# Mutational analysis of a minibinder against trafficking protein particle complex subunit 6B

The target was metazoan trafficking protein particle complex subunit 6B, part of a vesicle transport assembly. Its site combined a helical surface, where hydrophobic residues lay among basic ones, with an exposed strand edge.

Target sequence: MSEEILFDCLHAEIVNYCLDGNKEHDLATLEYIGFTTGYRLIERLTRESPRFKDELETMKFICTDFWTLIYKKQVDNLRTNNHGMYVVQDKAFRFLTRISPGTKQLEHAPKFVAFTCGLVRGALSNLGINSTVTAEVQSIPACKFHIEVNRN

Starting 69-residue binder: SLSEEDKEDLLLFYRIMVEEEGADPEFVAEQLAPFFEPEKPVDKNLYWEEDEDEEDDPGFRLFRLKRRQ

Co-folded model of the target and the binder:
């Protein structure tokens, strides 16, 4: 019981540390590859769709249709305030569910998470929304994506 | 289906992870597999429901995705 919870919490802290730092320039590269991919994927996905009514409906589309395209599932929670912040939570995020204890896959998790941040930022950019997307892992396999809409 | 540009970007991601970062090729391929799987329609029985925010964050609204019977 407590050993498994401690293990997941430790792994989450390692992932968050890597995501928070500018200490690995490769994360920016992987995020950008995600950006270009997400930009094109959403363009295809929305080619025949009407424009979204507002920003919230756009985020809901990301959480359902876009997530289904990529991960074959939907996110679990979408939170928002009135000031352009959105929090998308996937409680069983694909890249974190495949990490086995004591494996080298943990060291690569931040790169897959950064790639996903890029996918979301690229998709939103194609839809006319400039954003900053960061991620937080409180406990594996859950991942929260913080989307801050930039209006300048 | 994926465009040629999408395939090129996914291949670049794969090469960076495997050749530069030393990740296991099979693991990386497994993580990219959903991009190559057939597209599935979004379930028509899904809908968004606004719920009370359990995180106790003032000023935040919570939405959950629910499934109709």
């Amino acid at each position: 019981m407590s050993e498994e919870i401690l293990f997941d919490c430790l792994h989450a802290e390692i992932v968050n540390y890597c995501l928070d730092g500018n200490k690995e320039h490769d994360l920016a590269t992987l995020e950008y590859i995600g950006f270009t991919t997400g930009y094109r994927l959403i363009e295809r996905l929305t080619r025949e769709s009407p424009r979204f009514k507002d920003e919230l409906e756009t985020m809901k589309f990301i959480c359902t249709d876009f997530w289904t395209l990529i991960y074959k599932k939907q996110v679990d929670n979408l939170r928002t305030n009135n000031h352009g912040m959105y929090v998308v939570q996937d409680k069983a995020f694909r890249f974190l569910t495949r990490i086995s204890p004591g494996t080298k896959q943990l060291e690569h998790a931040p790169k897959f998470v950064a790639f996903t941040c890029g996918l979301v930022r690229g998709a939103l950019s194609n839809l006319g929304i400039n954003s900053t997307v960061t991620a937080e892992v409180q406990s594996i396999p859950a991942c929260k994506f913080h989307i801050e809409v930039n209006r300048n | 289906s994926l465009s040629e540009e999408d395939k090129e970007d996914l291949l670049l991601f794969y090469r960076i992870m495997v050749e530069e970062e030393g990740a296991d090729p099979e693991f990386v391929a497994e993580q990219l597999a959903p991009f190559f799987e057939p597209e599935k329609p979004v379930d028509k029985n899904l809908y968004w429901e606004e719920d009370e925010d359990e995180e106790d964050d003032p000023g935040f609204r919570l939405f959950r995705l629910k499934r109709r019977q």

All structures were predictions, and every ranking was computed from their interfaces rather than measured. Each variant was compared with its parent sequence, the best design up to that point. All mutations were in the binder, and the contact partners named are target residues.

## Aspartate 9 to leucine

In the binder's first helix, Asp9 hydrogen-bonded to Thr36 and formed a salt bridge with Arg40. The variant ranked higher and became the parent sequence. Leucine packed against His11, Thr36 and Thr37, while binder Glu5 gained a salt bridge to Arg40. The mutation probably added nonpolar burial without leaving the arginine unpaired.

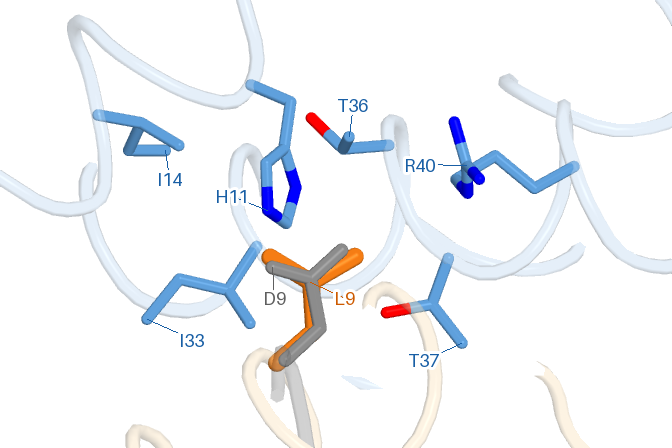
Aspartate 9 (gray) to leucine (orange), with target residues including His11, Thr36, Thr37 and Arg40 in blue. Here and below, any dashes link polar atoms that lie close in one sampled model; only those that persist from model to model count as bonds in the text.

## Glutamate 8 to glutamine, leucine 12 to glutamate, phenylalanine 60 to valine, leucine 65 to proline

Binder Glu8 hydrogen-bonded to His11, and Leu12 touched Cys18 and Ile33. Further along the binder, Phe60 covered Arg79, Thr80, Asn81 and Met85, and Leu65 met Thr64 and Gln74. Predicted affinity was far lower. All four positions lost contacts. A charge beside Ile33 and a proline within a strand were plausible causes, though neither was isolated.

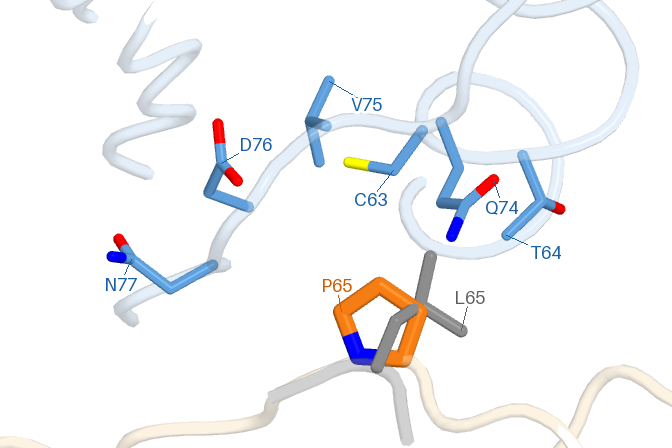
Leucine 65 to proline, near target Thr64, Gln74 and Asp76.

## Serine 3 to threonine

Near the binder's amino terminus, Ser3 only grazed Arg40 and Arg44. The ranking hardly moved. Threonine hydrogen-bonded to Arg40 and rested against Arg44, but lost packing elsewhere may have offset these gains.

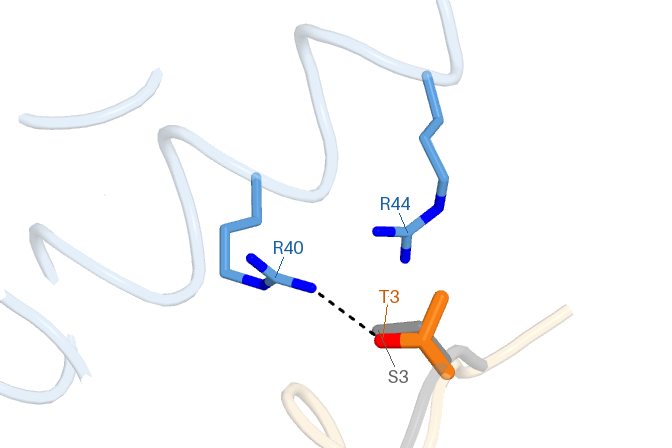
Serine 3 to threonine, with target Arg40 and Arg44.

## Isoleucine 16 to valine, glutamate 39 to valine, arginine 61 to phenylalanine, leucine 62 to phenylalanine

Binder Ile16 contacted His25 and Leu30, and Glu39 touched Leu69. In the binder's second strand, Arg61 paired with the Thr80 backbone and Leu62 lay against Asn77 and Arg79. This variant ranked far lower. It could not be placed reliably on the target, so contacts offered no explanation.

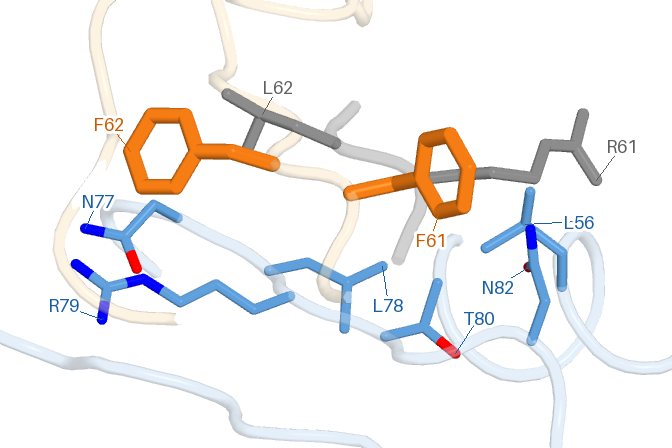
Arginine 61 and leucine 62, each to phenylalanine, with target Asn77, Arg79 and Thr80.

## Arginine 61 to glutamine

Binder Arg61 held Thr80 through a hydrogen bond between backbones. Predicted affinity was essentially unchanged. Glutamine preserved that bond and made another to Asn82, suggesting that strand pairing did not require the arginine side chain.

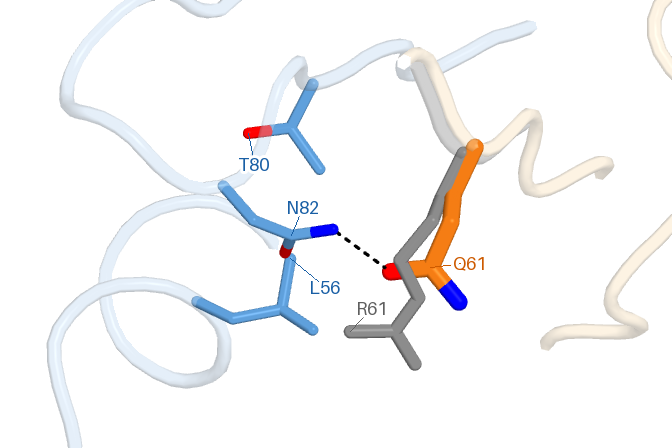
Arginine 61 to glutamine, beside target Leu56, Thr80 and Asn82.

## Glutamate 8 to methionine, glutamate 20 to proline, leucine 46 to alanine, leucine 62 to isoleucine

The binder's Glu8 and Glu20 hydrogen-bonded to His11 and His25, respectively; its Leu46 touched Gln74, and its Leu62 met Asn77 and Arg79. The combination ranked far lower. The binder shifted, leaving positions 8 and 46 without stable partners, the proline against Asp26 and the isoleucine against Arg79 alone. Proline may have disturbed the first helix, although its effect was not separable.

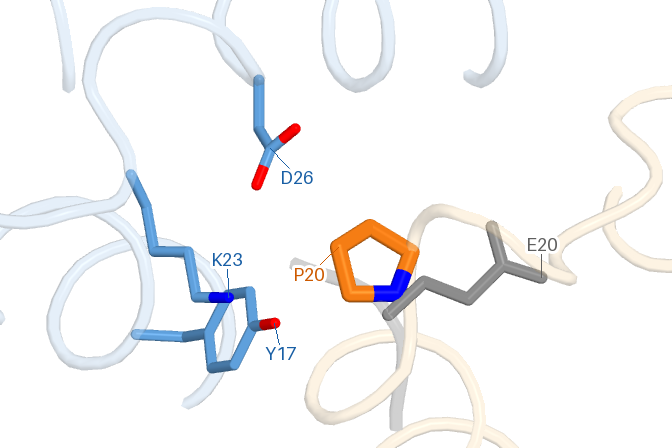
Glutamate 20 to proline, with the parent binder superimposed on the new pose near target Tyr17, Lys23 and Asp26.

## Glutamine 31 to arginine, glutamate 39 to proline, aspartate 57 to serine, leucine 62 to proline

Gln31, in the binder's second helix, lay against Phe95 and Phe112. Binder Glu39 touched Leu69, Asp57 formed a salt bridge with Arg79, and Leu62 contacted Asn77 and Arg79. Predicted affinity was lower. The new arginine hydrogen-bonded to the Arg94 and Thr97 backbones but approached positively charged Arg98. Serine made only a hydrogen bond to Arg79, and binder Pro62 lost Asn77, while Pro39 kept Leu69. Repulsion and poorer contact with the target strand may both have contributed.

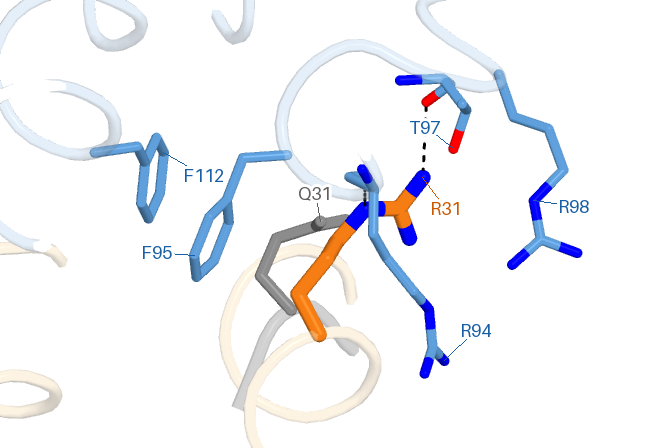
Glutamine 31 to arginine, among target Arg94, Phe95, Thr97, Arg98 and Phe112.

## Glutamate 5 to isoleucine, methionine 17 to histidine, glycine 22 to alanine, phenylalanine 63 to isoleucine

Binder Glu5 engaged His11 and Arg40, while Met17 sat against His108, Lys111 and Phe112. Binder Gly22 skimmed His108, and Phe63 packed against Leu56 and Lys60. The variant ranked far lower. It adopted a different pose, with position 5 disengaged and the histidine against Glu13, although position 63 kept its backbone bond to Leu78. Losing a salt bridge and methionine packing together may have dislodged the first helix.

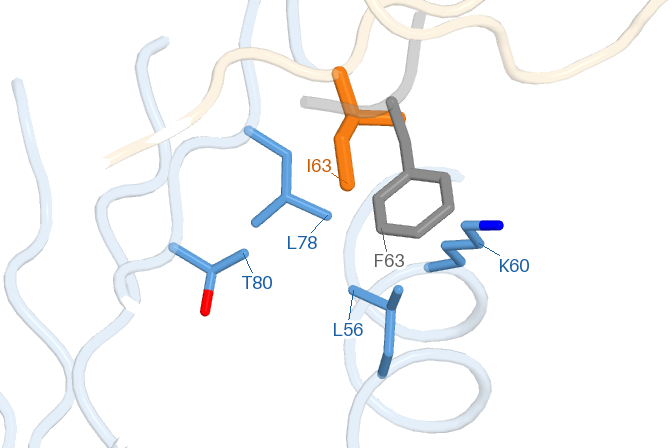
Phenylalanine 63 to isoleucine, with target Leu56, Lys60, Leu78 and Thr80.

## Alanine 23 to arginine, phenylalanine 60 to tyrosine, phenylalanine 63 to tyrosine, leucine 65 to threonine

In the binder's loops, Ala23 touched His108 and Phe60 covered the region around Arg79. In its second strand, Phe63 met Leu56 and Lys60, and Leu65 met Thr64 and Gln74. Much lower predicted affinity resulted. In a shifted pose, the arginine reached the Phe95 and Arg98 backbones, both tyrosines retained most earlier contacts, and threonine made only glancing contact. Added bulk at position 23 or reduced packing at 65 could have been responsible.

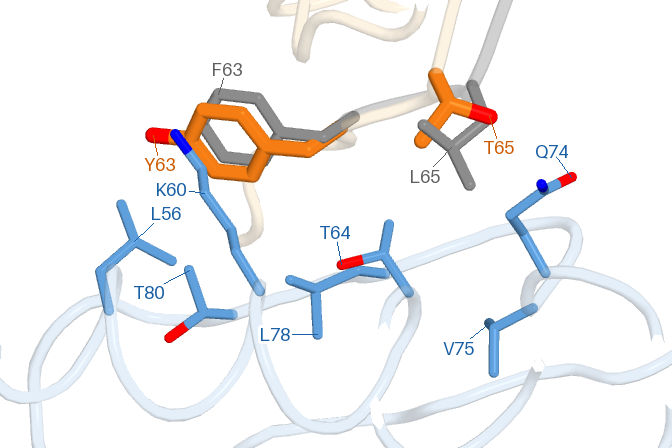
Phenylalanine 63 to tyrosine and leucine 65 to threonine, near target Leu56, Lys60, Thr64 and Gln74.

## Glutamate 8 to glutamine, methionine 17 to glutamine, valine 28 to tyrosine, leucine 62 to methionine

Binder Glu8 contacted His11, and Met17 lay against His108, Lys111 and Phe112. Binder Val28 brushed Phe112, and Leu62 touched Asn77 and Arg79. The variant ranked far below the parent sequence. Methionine preserved the contacts at position 62, but the binder moved and the other new residues found no lasting partners, which suggested that the helical mutations caused the damage.

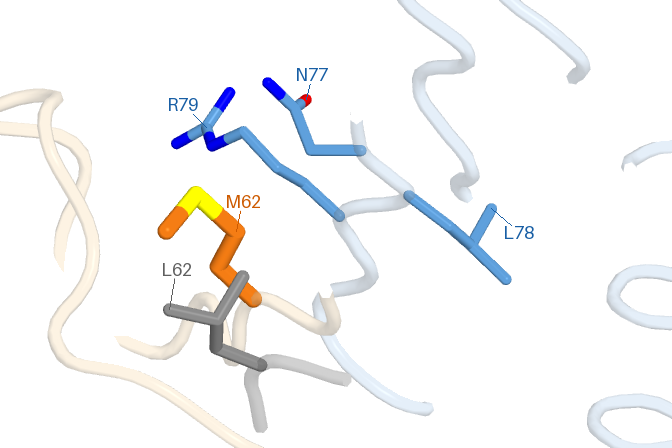
Leucine 62 to methionine, alongside target Asn77, Leu78 and Arg79.

## Alanine 33 to histidine

Ala33, in the binder's second helix, made marginal contact with Arg94. Predicted affinity was lower with histidine. The larger side chain had no consistent partner, and its contacts did not explain the decline.

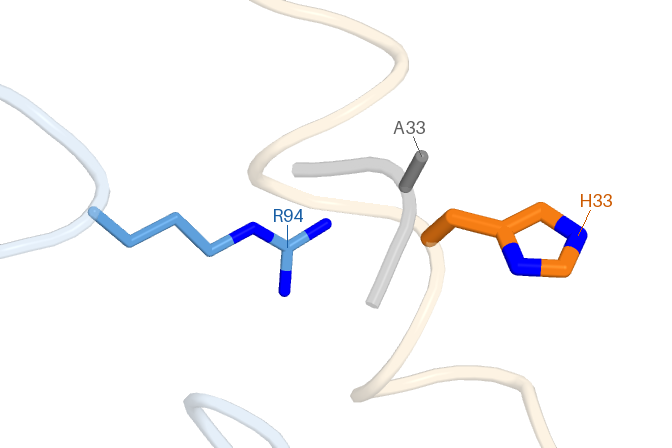
Alanine 33 to histidine, with target Arg94.

## Glutamate 39 to proline, lysine 40 to valine, lysine 44 to proline, phenylalanine 60 to valine

Among these binder loop residues, Glu39 touched Leu69, Lys40 grazed Thr68 and Lys72, and Lys44 had no regular partner. Binder Phe60 covered Arg79, Thr80, Asn81 and Met85. The variant ranked higher, and all four mutations entered the parent sequence.

Binder Val40 packed against Lys72 and Val60 against Arg79, while neither proline held a contact. Binder Asp56 gained a salt bridge to Arg79, and Leu65 a backbone bond to Asp76. Stiffer loops or less positive charge near Lys72 might have helped, but no mutation could be credited alone. The mutations at positions 39 and 60 had each appeared in a lower-ranking variant, showing how little a combination reveals about its members.

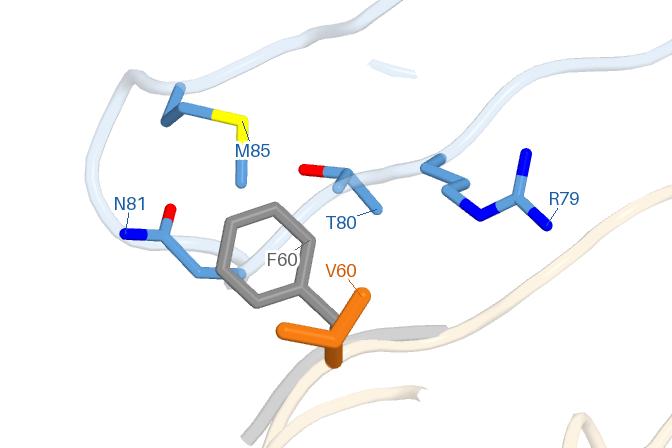
Phenylalanine 60 to valine, with target Arg79, Thr80, Asn81 and Met85.

## Glutamate 30 to glycine

From the binder's second helix, Glu30 formed salt bridges with Arg94 and Arg98. The variant ranked lower. Glycine scarcely reached Arg94, and the penalty probably reflected lost charge pairing, perhaps compounded by a more flexible helix.

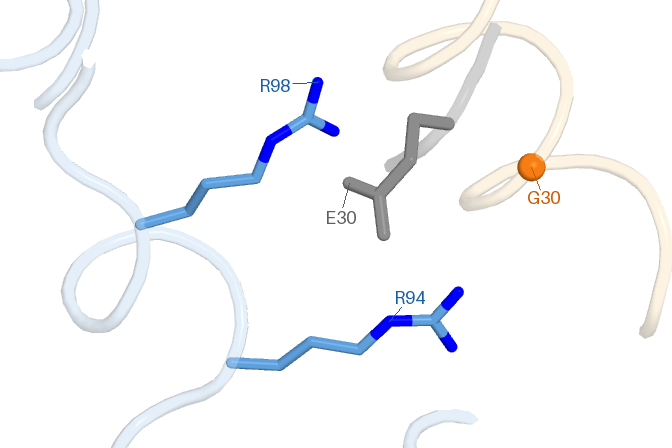
Glutamate 30 to glycine, with target Arg94 and Arg98.

## Leucine 62 to phenylalanine

Binder Leu62 rested on Asn77 and Arg79 along the paired strands. Predicted affinity stayed about level. Phenylalanine kept both partners, so the position apparently had room for a ring. This mutation alone was therefore unlikely to explain the earlier low-ranking combination that contained it.

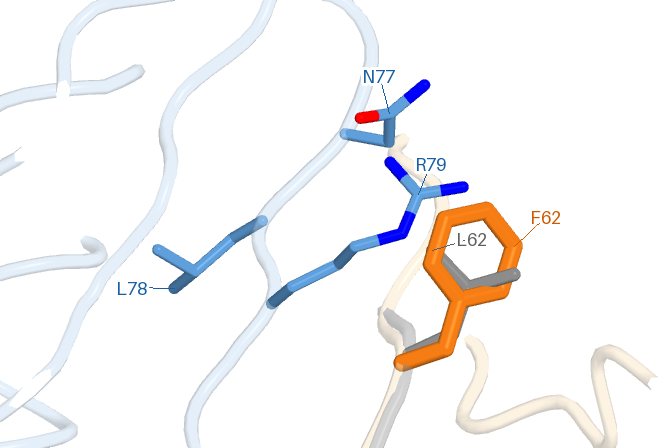
Leucine 62 to phenylalanine, beside target Asn77, Leu78 and Arg79.

## Phenylalanine 35 to glutamine

Phe35, in the binder's second helix, sat among Leu41, Ile70, Phe115 and Leu119. This single mutation left predicted affinity far lower. Glutamine made no persistent contact and the binder shifted, suggesting that the ring had anchored it in a hydrophobic pocket poorly suited to a polar amide.

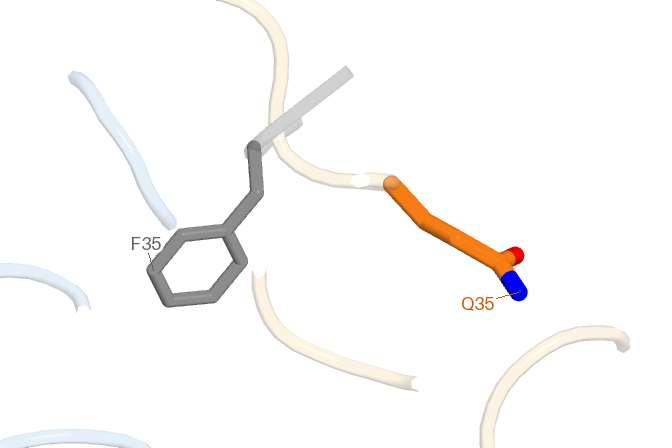
Phenylalanine 35 to glutamine, with the parent binder superimposed on the new pose and no target residue near enough to draw.

## Glutamate 5 to aspartate, phenylalanine 27 to tyrosine, phenylalanine 35 to leucine, phenylalanine 63 to asparagine

Binder Glu5 engaged His11 and Arg40, and Phe27 contacted Phe95, Arg98, Ile99, Gln105 and Phe112. Binder Phe35 occupied its pocket, and Phe63 lay against Leu56 and Lys60. The variant ranked far lower. Aspartate lost Arg40, and tyrosine traded some packing for hydrogen bonds to the target backbone. Leucine reached only Ile70, and asparagine only Leu78. Cumulative loss of packing was a likely cause.

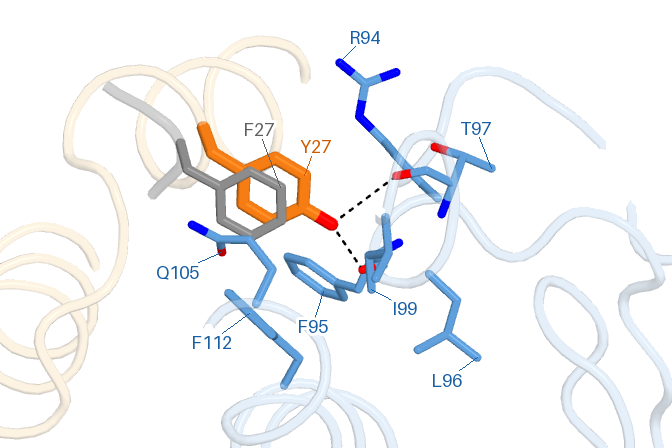
Phenylalanine 27 to tyrosine, among target Phe95, Thr97, Gln105 and Phe112.

## The final design and the preferences of the target

The best design ranked far higher than the starting binder. It carried aspartate 9 to leucine, glutamate 39 to proline, lysine 40 to valine, lysine 44 to proline and phenylalanine 60 to valine, and its interface was predicted with confidence.

Final sequence: SLSEEDKELLLLFYRIMVEEEGADPEFVAEQLAPFFEPPVPVDPNLYWEEDEDEEDDPGVRLFRLKRRQ

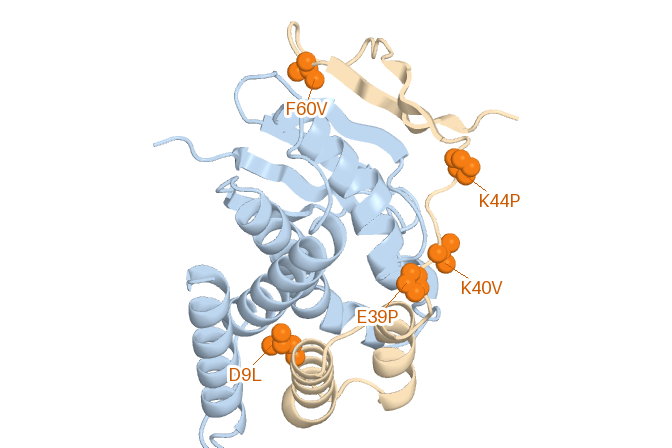
The final complex, with the target in pale blue, the binder in pale orange and mutated side chains as orange spheres.

The predictions favored hydrophobic side chains against the target's helices. Single mutations supported binder Phe35 in the pocket around Phe115 and binder Leu9 beside Thr36 and Thr37. Binder Phe13, Ile16, Met17 and Phe27 extended this surface, although none was tested alone. Around it, acidic residues suited the target's arginines, most clearly binder Glu30 opposite Arg94 and Arg98.

Along the target strand, the favored designs maintained backbone pairing through binder positions 61, 63 and 65, with packing from binder Trp48, Phe63 and Leu65. Position 61 tolerated glutamine and position 62 phenylalanine, while the loop prolines and valines were favored only as a group. The predictions argued against a polar residue at position 35, glycine at 30 and histidine at 33. Less certainly, because the evidence came from combined mutations, they also disfavored new prolines in the contacting helix or strand and polar replacements for binder Leu12 or Met17.